Fitting a nanobody to a Gemmata lipoprotein

A proline-rich loop beside a strand surface dotted with charges poses an awkward problem. A binder must cover the nonpolar rings and side chains without stranding charged groups away from water. Our target, a lipoprotein from Gemmata sp. JC673, presents just such a site. Nothing here has been assayed: structures and effects on binding are all computed predictions.

The target sequence: MRLRIAFSLALAGALAVAGCGTKGDLAGGQVPVKGKVVGKEGKGVGPLAMRFYPTEPGRSNGTGESAADGTFSAKTSSTVDGLIPGKYKVTLAPLPKPGAAPVPIPAKYADESSSDLIVEVASGKDLTIELK

The starting nanobody: QVQLVESGGGLVQAGGSLRLSCVVSGSIEDVEVEGWYRQAPGKQRELVAAIYKENEPDYVDSVKGRFTISKDNAKKTVYLQMNSLKPEDTADYFCNLFLFFYYFLDVWGQGTQVTVSS

The two are predicted to dock like this:
Amino acid sequence: MRLRIAFSLALAGALAVAGCGTKGDLAGGQVPVKGKVVGKEGKGVGPLAMRFYPTEPGRSNGTGESAADGTFSAKTSSTVDGLIPGKYKVTLAPLPKPGAAPVPIPAKYADESSSDLIVEVASGKDLTIELK
Amino acid sequence: QVQLVESGGGLVQAGGSLRLSCVVSGSIEDVEVEGWYRQAPGKQRELVAAIYKENEPDYVDSVKGRFTISKDNAKKTVYLQMNSLKPEDTADYFCNLFLFFYYFLDVWGQGTQVTVSS
């Protein structure tokens, strides 16, 4: 008996399992990501560690690093260049530099919960990240 | 749990060369920068050479062209090739790592002494 079964109920339960899978992991479709981090006066800022947190589920986090002149590229992993297109929240942290103090950046950019840097990754689009 | 062991220092005449090694043991993830530091008596420790994750190495001006930092990930070893050594390069040399959470390791090795005589 079709019925009633329990079928509709098994579906509900079982699926929690299917719905709990790891989505968005390792999907192809990364595009090159490059850009520049600049301060209020347009000067490049770096070196910085960069992290890219997707604003929507289904995509992996990204990483990047700006050079002293502010230029950067981003990766999905150590072996996968670029990011899947979409919006990302960016965090920044100063890196040590020989012969200089680490570049000061506003503390709000250091943490995912406080950063307000949002970028949109798209094919053929260079990014500019302006610090306030 | 993480240990850093520096080696390769010694006494050398001015103009000579040394190759320092830093072996990293233990499990470390999310390394942003590997660096060589030095500390002369009575001075603060200074970063003299760095390897960044996505960028070329960088150096203090006083060692550019003479020192070369490199690494071998399979051996978990960071190197510092020091050529054309000068008496002002005399110091204890240390390696350390800068991690994703924006901090150095809490642990430093014993260092390796480099003494450059004139």
């Amino acid at each position: 008996m079709r019925l009633r079964i329990a079928f509709s109920l098994a579906l509900a339960g079982a699926l929690a399992v299917a719905g709990c899978g790891t989505k968005g992991d390792l999907a192809g479709g990364q595009v090159p990501v490059k850009g520049k981090v600049v301060g209020k006066e347009g000067k490049g800022v770096g070196p910085l560690a960069m992290r890219f947190y997707p604003t929507e589920p289904g995509r992996s986090n990204g990483t990047g690093e700006s050079a002293a002149d502010g230029t950067f590229s981003a990766k999905t992993s150590s072996t996968v260049d670029g990011l899947i297109p979409g919006k990302y929240k960016v965090t920044l942290a100063p890196l040590p530099k020989p012969g200089a103090a680490p570049v000061p950046i506003p503390a709000k950019y250091a943490d995912e919960s406080s950063s307000d840097l949002i970028v949109e990754v798209a094919s053929g689009k260079d990014l500019t990240i302006e610090l306030k | 749990q993480v240990q850093l062991v520096e080696s390769g220092g010694g006494l050398v005449q001015a103009g000579g060369s040394l190759r320092l090694s830093c072996v990293v043991s233990g499990s470390i993830e999310d390394v942003e920068v590997e660096g060589w530091y030095r500390q002369a008596p009575g001075k603060q420790r200074e970063l003299v050479a760095a390897i960044y994750k996505e960028n070329e190495p960088d150096y203090v001006d006083s060692v550019k062209g003479r020192f070369t930092i490199s690494k071998d990930n399979a051996k978990k070893t960071v190197y510092l090739q020091m050529n054309s050594l000068k008496p002002e390069d005399t110091a204890d040399y240390f390696c350390n790592l800068f991690l994703f959470f924006y901090y150095f390791l809490d642990v430093w090795g014993q260092g390796t002494q480099v003494t450059v005589s004139s």

Numbering is sequential along each chain, with no antibody scheme. Each mutant is compared with its parent, the best design so far.

Is predicted binding better, worse or the same with the nanobody's tyrosine 52 to phenylalanine, aspartate 58 to serine and phenylalanine 100 to tyrosine? In CDR2, Tyr52 rests against the target's Pro47, Leu95 and Pro96 and hydrogen-bonds to the Pro96 backbone, while Asp58 pairs with target Lys97 and touches Pro98. In CDR3, Phe100 lies against target Arg51. The answer is far worse, with no reliable pose. Lost polar bonds could be responsible, but the substitutions cannot be separated.

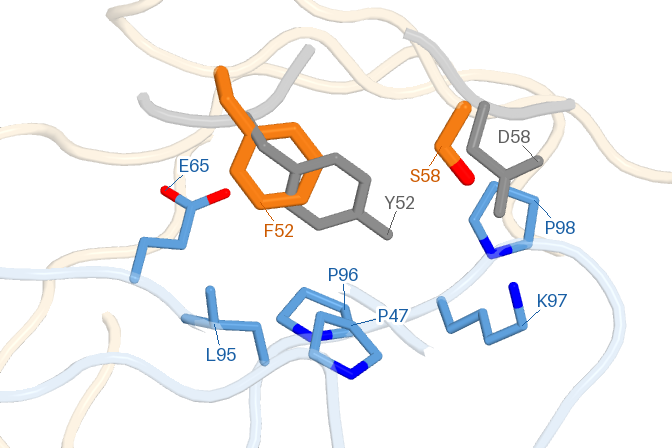
Tyrosine 52 to phenylalanine and aspartate 58 to serine on the parent's pose, with old side chains gray, new ones orange, and target residues including Pro96 and Lys97 blue. Here and below, any dashes link polar atoms that lie close in one sampled model; the text counts only contacts that most of the models share.

Is modelled binding worse or better with tyrosine 52 to glutamate, tyrosine 59 to valine and tyrosine 102 to arginine? Tyr52 covers the target's proline loop, Tyr59 grazes its Pro98, and Tyr102 meets its Ala93. Far worse, and no convincing pose emerges. A carboxylate plausibly suits that nonpolar loop poorly, though the other changes may contribute.

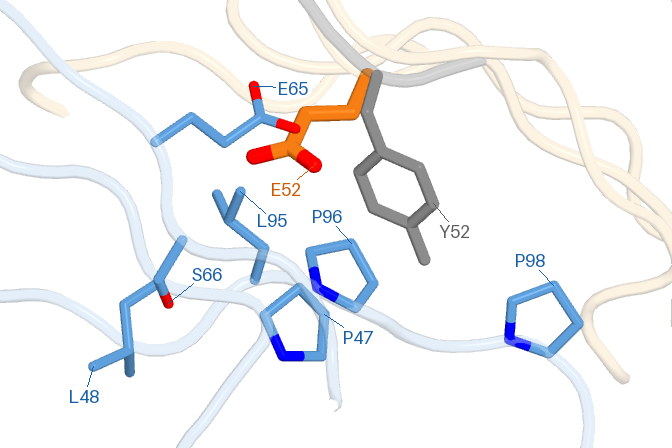
Tyrosine 52 to glutamate on the parent's pose, near target Pro47, Leu95 and Pro96.

Would aspartate 30 to asparagine in CDR1, with tyrosine 103 to lysine in CDR3, make a stronger or weaker candidate? Neither original residue steadily touches the target. Weaker, the prediction suggests. Asn30 brushes target Arg51, Lys103 finds no partner, and the binder's Glu54 and Asn55 lose hydrogen bonds to target Glu65. Why these distant bonds go is unclear.

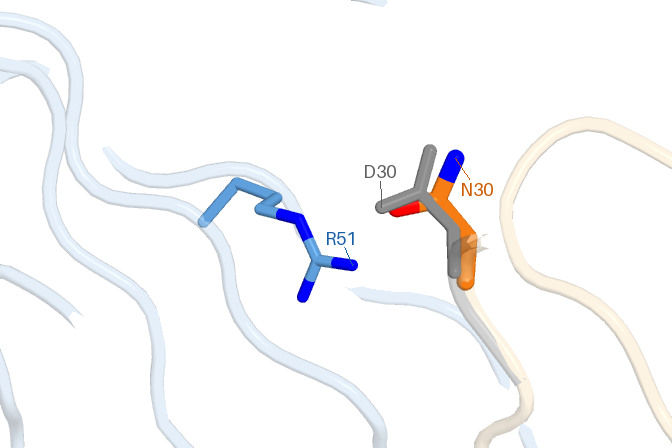
Aspartate 30 to asparagine, beside target Arg51.

Does valine 33 to isoleucine enhance predicted affinity? This CDR1 valine sits against target Leu95 and Pro96. No, it is greatly diminished. Ile33 keeps only Pro96 and the pose shifts, suggesting little room for an extra carbon.

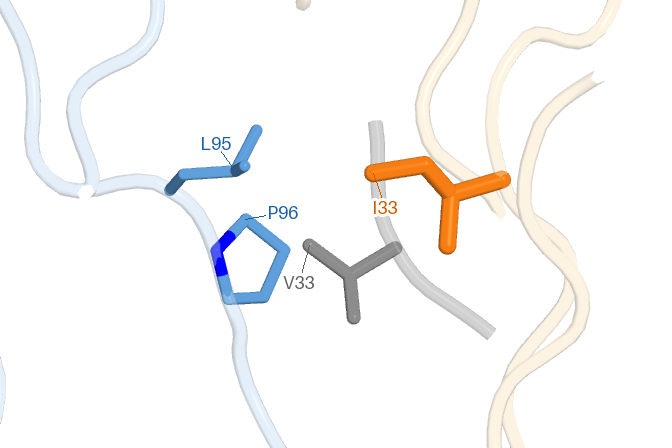
Valine 33 to isoleucine, with target Leu95 and Pro96.

Is phenylalanine 100 to glutamate, replacing the ring against target Arg51, better, worse or the same? Far worse, by prediction. The nanobody sits differently, and Glu100 makes no lasting contact. A salt bridge looks possible on paper, but the ring's packing seems to matter more.

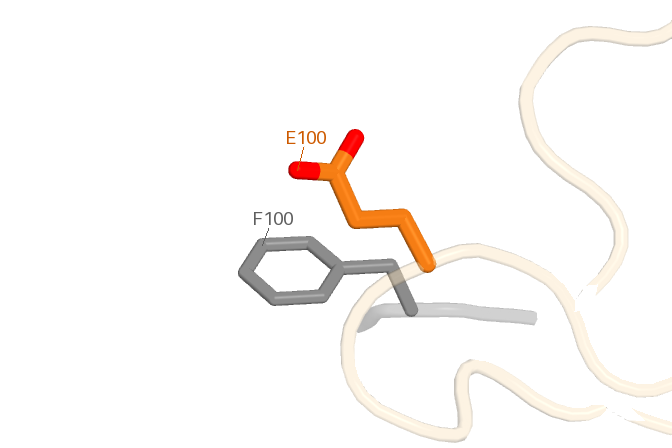
Phenylalanine 100 to glutamate, with the parent laid onto the mutant's pose.

Is computed binding worse or better with phenylalanine 104 to valine? This CDR3 ring leans on target Pro96. Worse. Val104 has no steady partner, and the shifted pose loses hydrogen bonds to target Glu65. Valine is probably too short to reach.

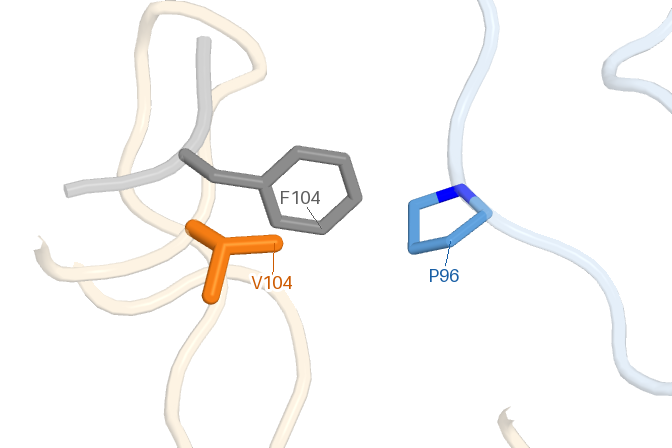
Phenylalanine 104 to valine, with target Pro96.

Would asparagine 55 to tyrosine give a stronger or weaker candidate? This CDR2 asparagine hydrogen-bonds to target Glu65 and touches Ala67. Weaker, it seems from the model. Tyr55 rests against Glu65 without that bond, and the pose shifts. Packing apparently fails to replace the amide's polar interaction.

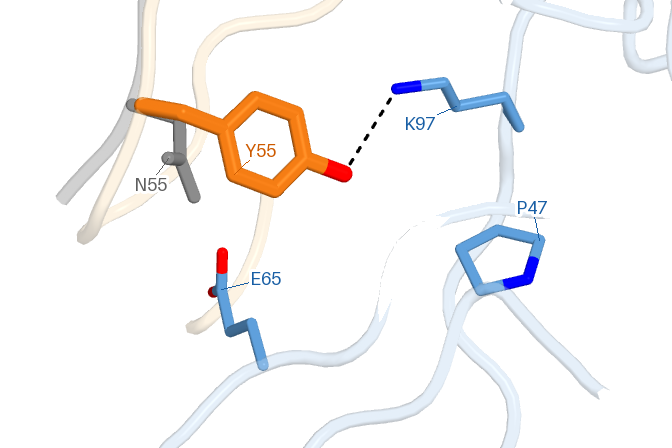
Asparagine 55 to tyrosine near target Pro47, Glu65 and Lys97, with the parent laid onto the mutant's pose.

Is expected affinity enhanced by lysine 53 to alanine, phenylalanine 100 to histidine and tyrosine 102 to glycine? Lys53 bonds through its backbone to target Glu65, while the rings touch target Arg51 and Ala93, respectively. No, it is diminished. Ala53 keeps its bond, and His100 meets target Ala49 and hydrogen-bonds to Arg51. However, Gly102 loses contact and other CDR2 bonds to Glu65 disappear, perhaps outweighing that gain.

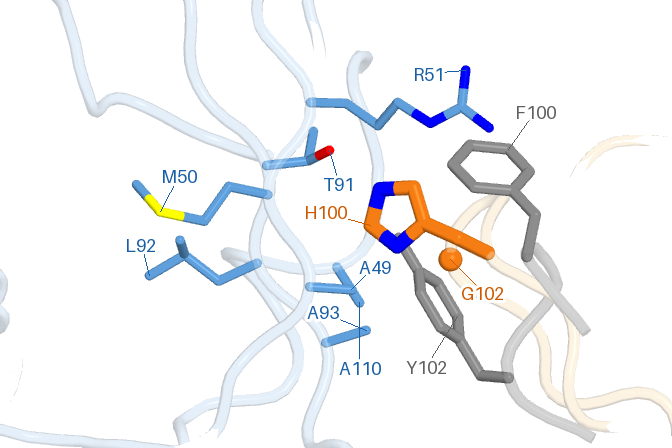
Phenylalanine 100 to histidine and tyrosine 102 to glycine, near target Ala49, Arg51 and Ala93.

How does glutamate 32 to valine, with tyrosine 103 to lysine, compare with the parent? In CDR1, Glu32 forms a salt bridge with target Arg51 and touches Leu95, but lies near the target's like-charged Glu65. Tyr103 has no steady contact. Predicted binding is better, and this mutant becomes the parent. Val32 skims target Ala49, Glu65 and Leu95, and Lys103 grazes target Asp111. The pose shifts, bringing Phe104 onto target Ala49 and Met50. Relief of charge repulsion is a plausible contributor.

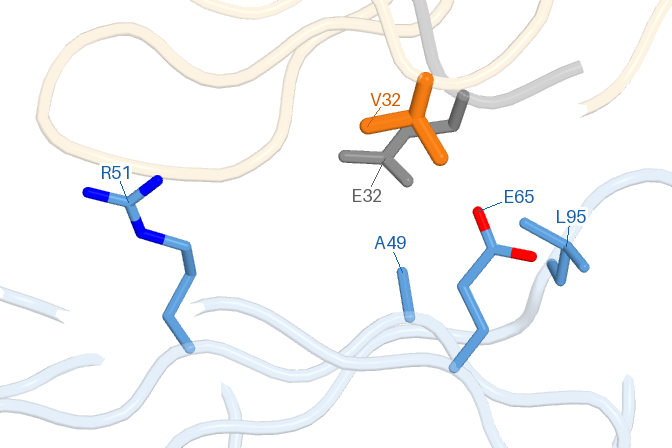
Glutamate 32 to valine, among target Ala49, Arg51, Glu65 and Leu95.

Is predicted binding worse or better with aspartate 58 to glutamine, tyrosine 59 to phenylalanine and lysine 103 to serine? Asp58 rests on target Pro98, Tyr59 brushes it, and Lys103 just reaches target Asp111. Far worse. The Pro98 contacts survive, but Ser103 loses Asp111 and Phe104 leaves target Ala49 and Met50. The lysine may help position CDR3, though this mutant does not isolate it.

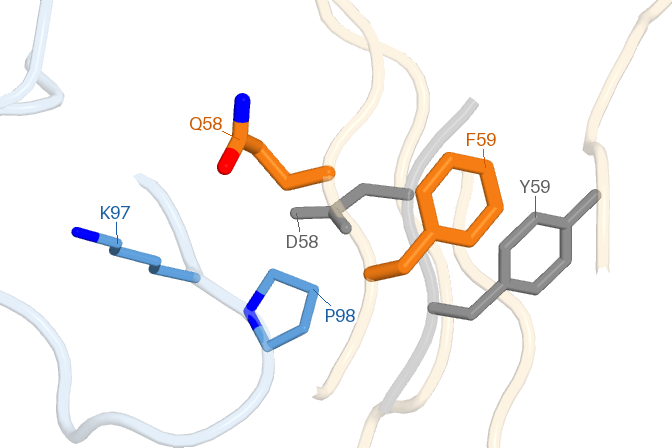
Aspartate 58 to glutamine and tyrosine 59 to phenylalanine, beside target Lys97 and Pro98.

Would aspartate 30 to asparagine alone make a stronger or weaker candidate? In this parent, Asp30 forms a salt bridge with target Arg51. Stronger, the model suggests, and the substitution is kept. Asn30 has no steady contact, but Phe100 gains target Thr91 and Phe104 gains target Ala110. Releasing Arg51 may let CDR3 settle. Context matters: this design differs from the earlier, poorer Asn30 mutant only by Val32.

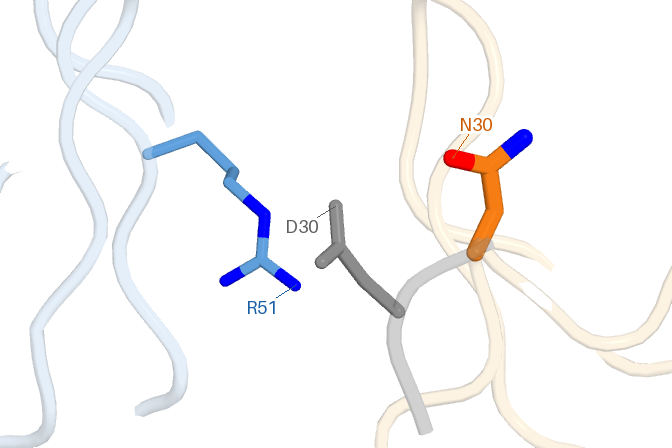
Aspartate 30 to asparagine, with target Arg51.

Does computed affinity rise with alanine 50 to leucine, tyrosine 52 to histidine and phenylalanine 98 to threonine? Ala50 grazes target Pro98, Tyr52 holds the target's Leu95 to Lys97 stretch, and Phe98 covers target Ala93 and Pro96. No, it falls sharply, leaving no dependable pose. Together, these changes probably spoil the fit around the proline loop.

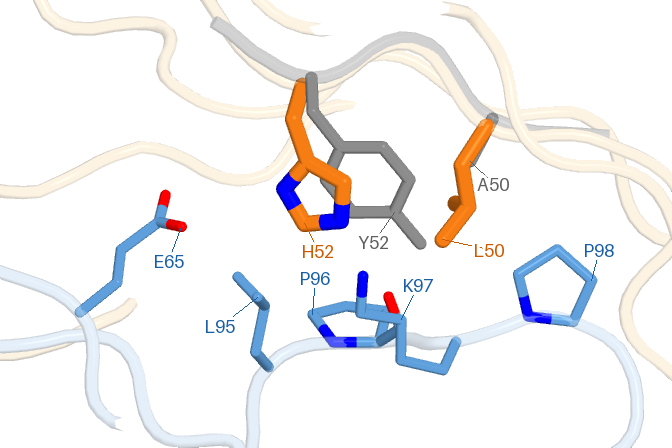
Tyrosine 52 to histidine and alanine 50 to leucine on the parent's pose, near target Leu95 through Pro98.

Is tyrosine 102 to leucine better, worse or the same? Tyr102 now bonds to target Glu112, backbone to backbone. About the same in the prediction, so the parent stays. Leu102 keeps the bond, which likely explains why the side chain matters little.

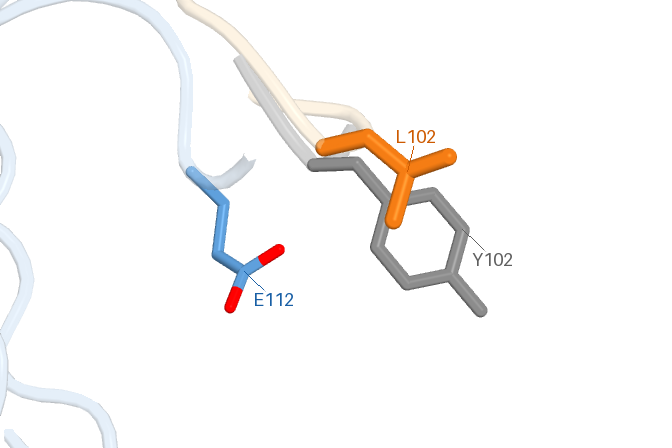
Tyrosine 102 to leucine, beside target Glu112.

Is modelled binding worse or better with proline 57 to threonine, phenylalanine 100 to tyrosine and tyrosine 102 to arginine? Pro57 in CDR2 has no steady contact, Phe100 touches target Arg51 and Thr91, and Tyr102 bonds to the target's Glu112 backbone. Better, and all three carry forward. Tyr100 keeps the ring's contacts and adds hydrogen bonds to Thr91 and Glu112. Arg102 retains the backbone bond, while Thr57 stays unengaged. The new hydroxyl is an appealing explanation, but it is never tested alone.

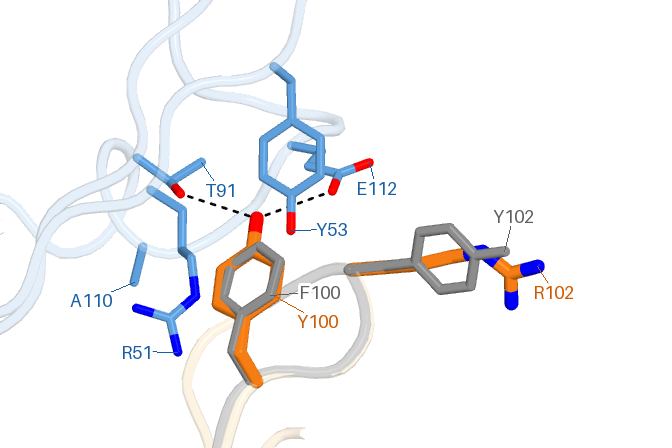
Phenylalanine 100 to tyrosine and tyrosine 102 to arginine, near target Arg51, Thr91 and Glu112.

Would glutamate 54 to tryptophan with lysine 103 to methionine be a stronger or weaker candidate? Glu54 lightly touches target Lys75, and Lys103 lies against target Asp111. Much weaker, by prediction, with no trustworthy pose. Each substitution removes a charge near an opposite one, so either could be costly.

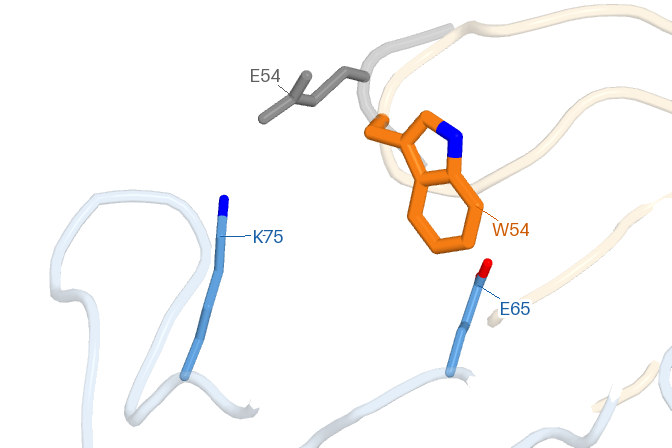
Glutamate 54 to tryptophan on the parent's pose, near target Glu65 and Lys75.

The best design therefore carries Asn30, Val32, Thr57, Tyr100, Arg102 and Lys103. Its interface is confidently modelled, and it is predicted to bind far better than the starting nanobody.

Its sequence: QVQLVESGGGLVQAGGSLRLSCVVSGSIENVVVEGWYRQAPGKQRELVAAIYKENETDYVDSVKGRFTISKDNAKKTVYLQMNSLKPEDTADYFCNLFLYFRKFLDVWGQGTQVTVSS

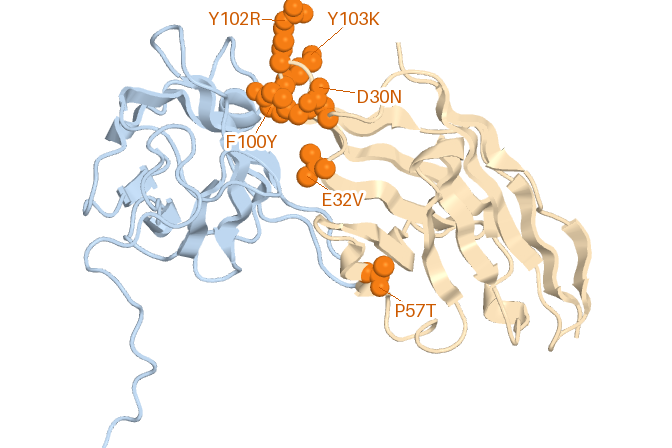
The final complex, with the target pale blue, the nanobody pale orange and the substituted side chains as orange spheres.

What does this target want? The predictions favor a close fit around its Leu95 to Pro98 loop, supplied by the binder's Val33, Leu47, Ala50, Asp58 and Phe98, with Tyr52 adding both packing and a bond to the target backbone. On the neighboring strands they favor aromatic CDR3 residues. Tyr100 lies against target Arg51 and bonds to Thr91 and Glu112, while Phe104 spreads across the target's Ala49 to Arg51 and Thr91 to Ala93, and bonds to its Ala110 backbone.

Binder position 102 works through its backbone and accepts several side chains. The favored designs have lysine at 103, beside target Asp111, and neutral residues at 30 and 32, even though acids there can pair with target Arg51. The predictions argue against enlarging Val33, shrinking Phe104, placing an acid at 100 or tyrosine at 55, and any of the tested combinations that replace Tyr52.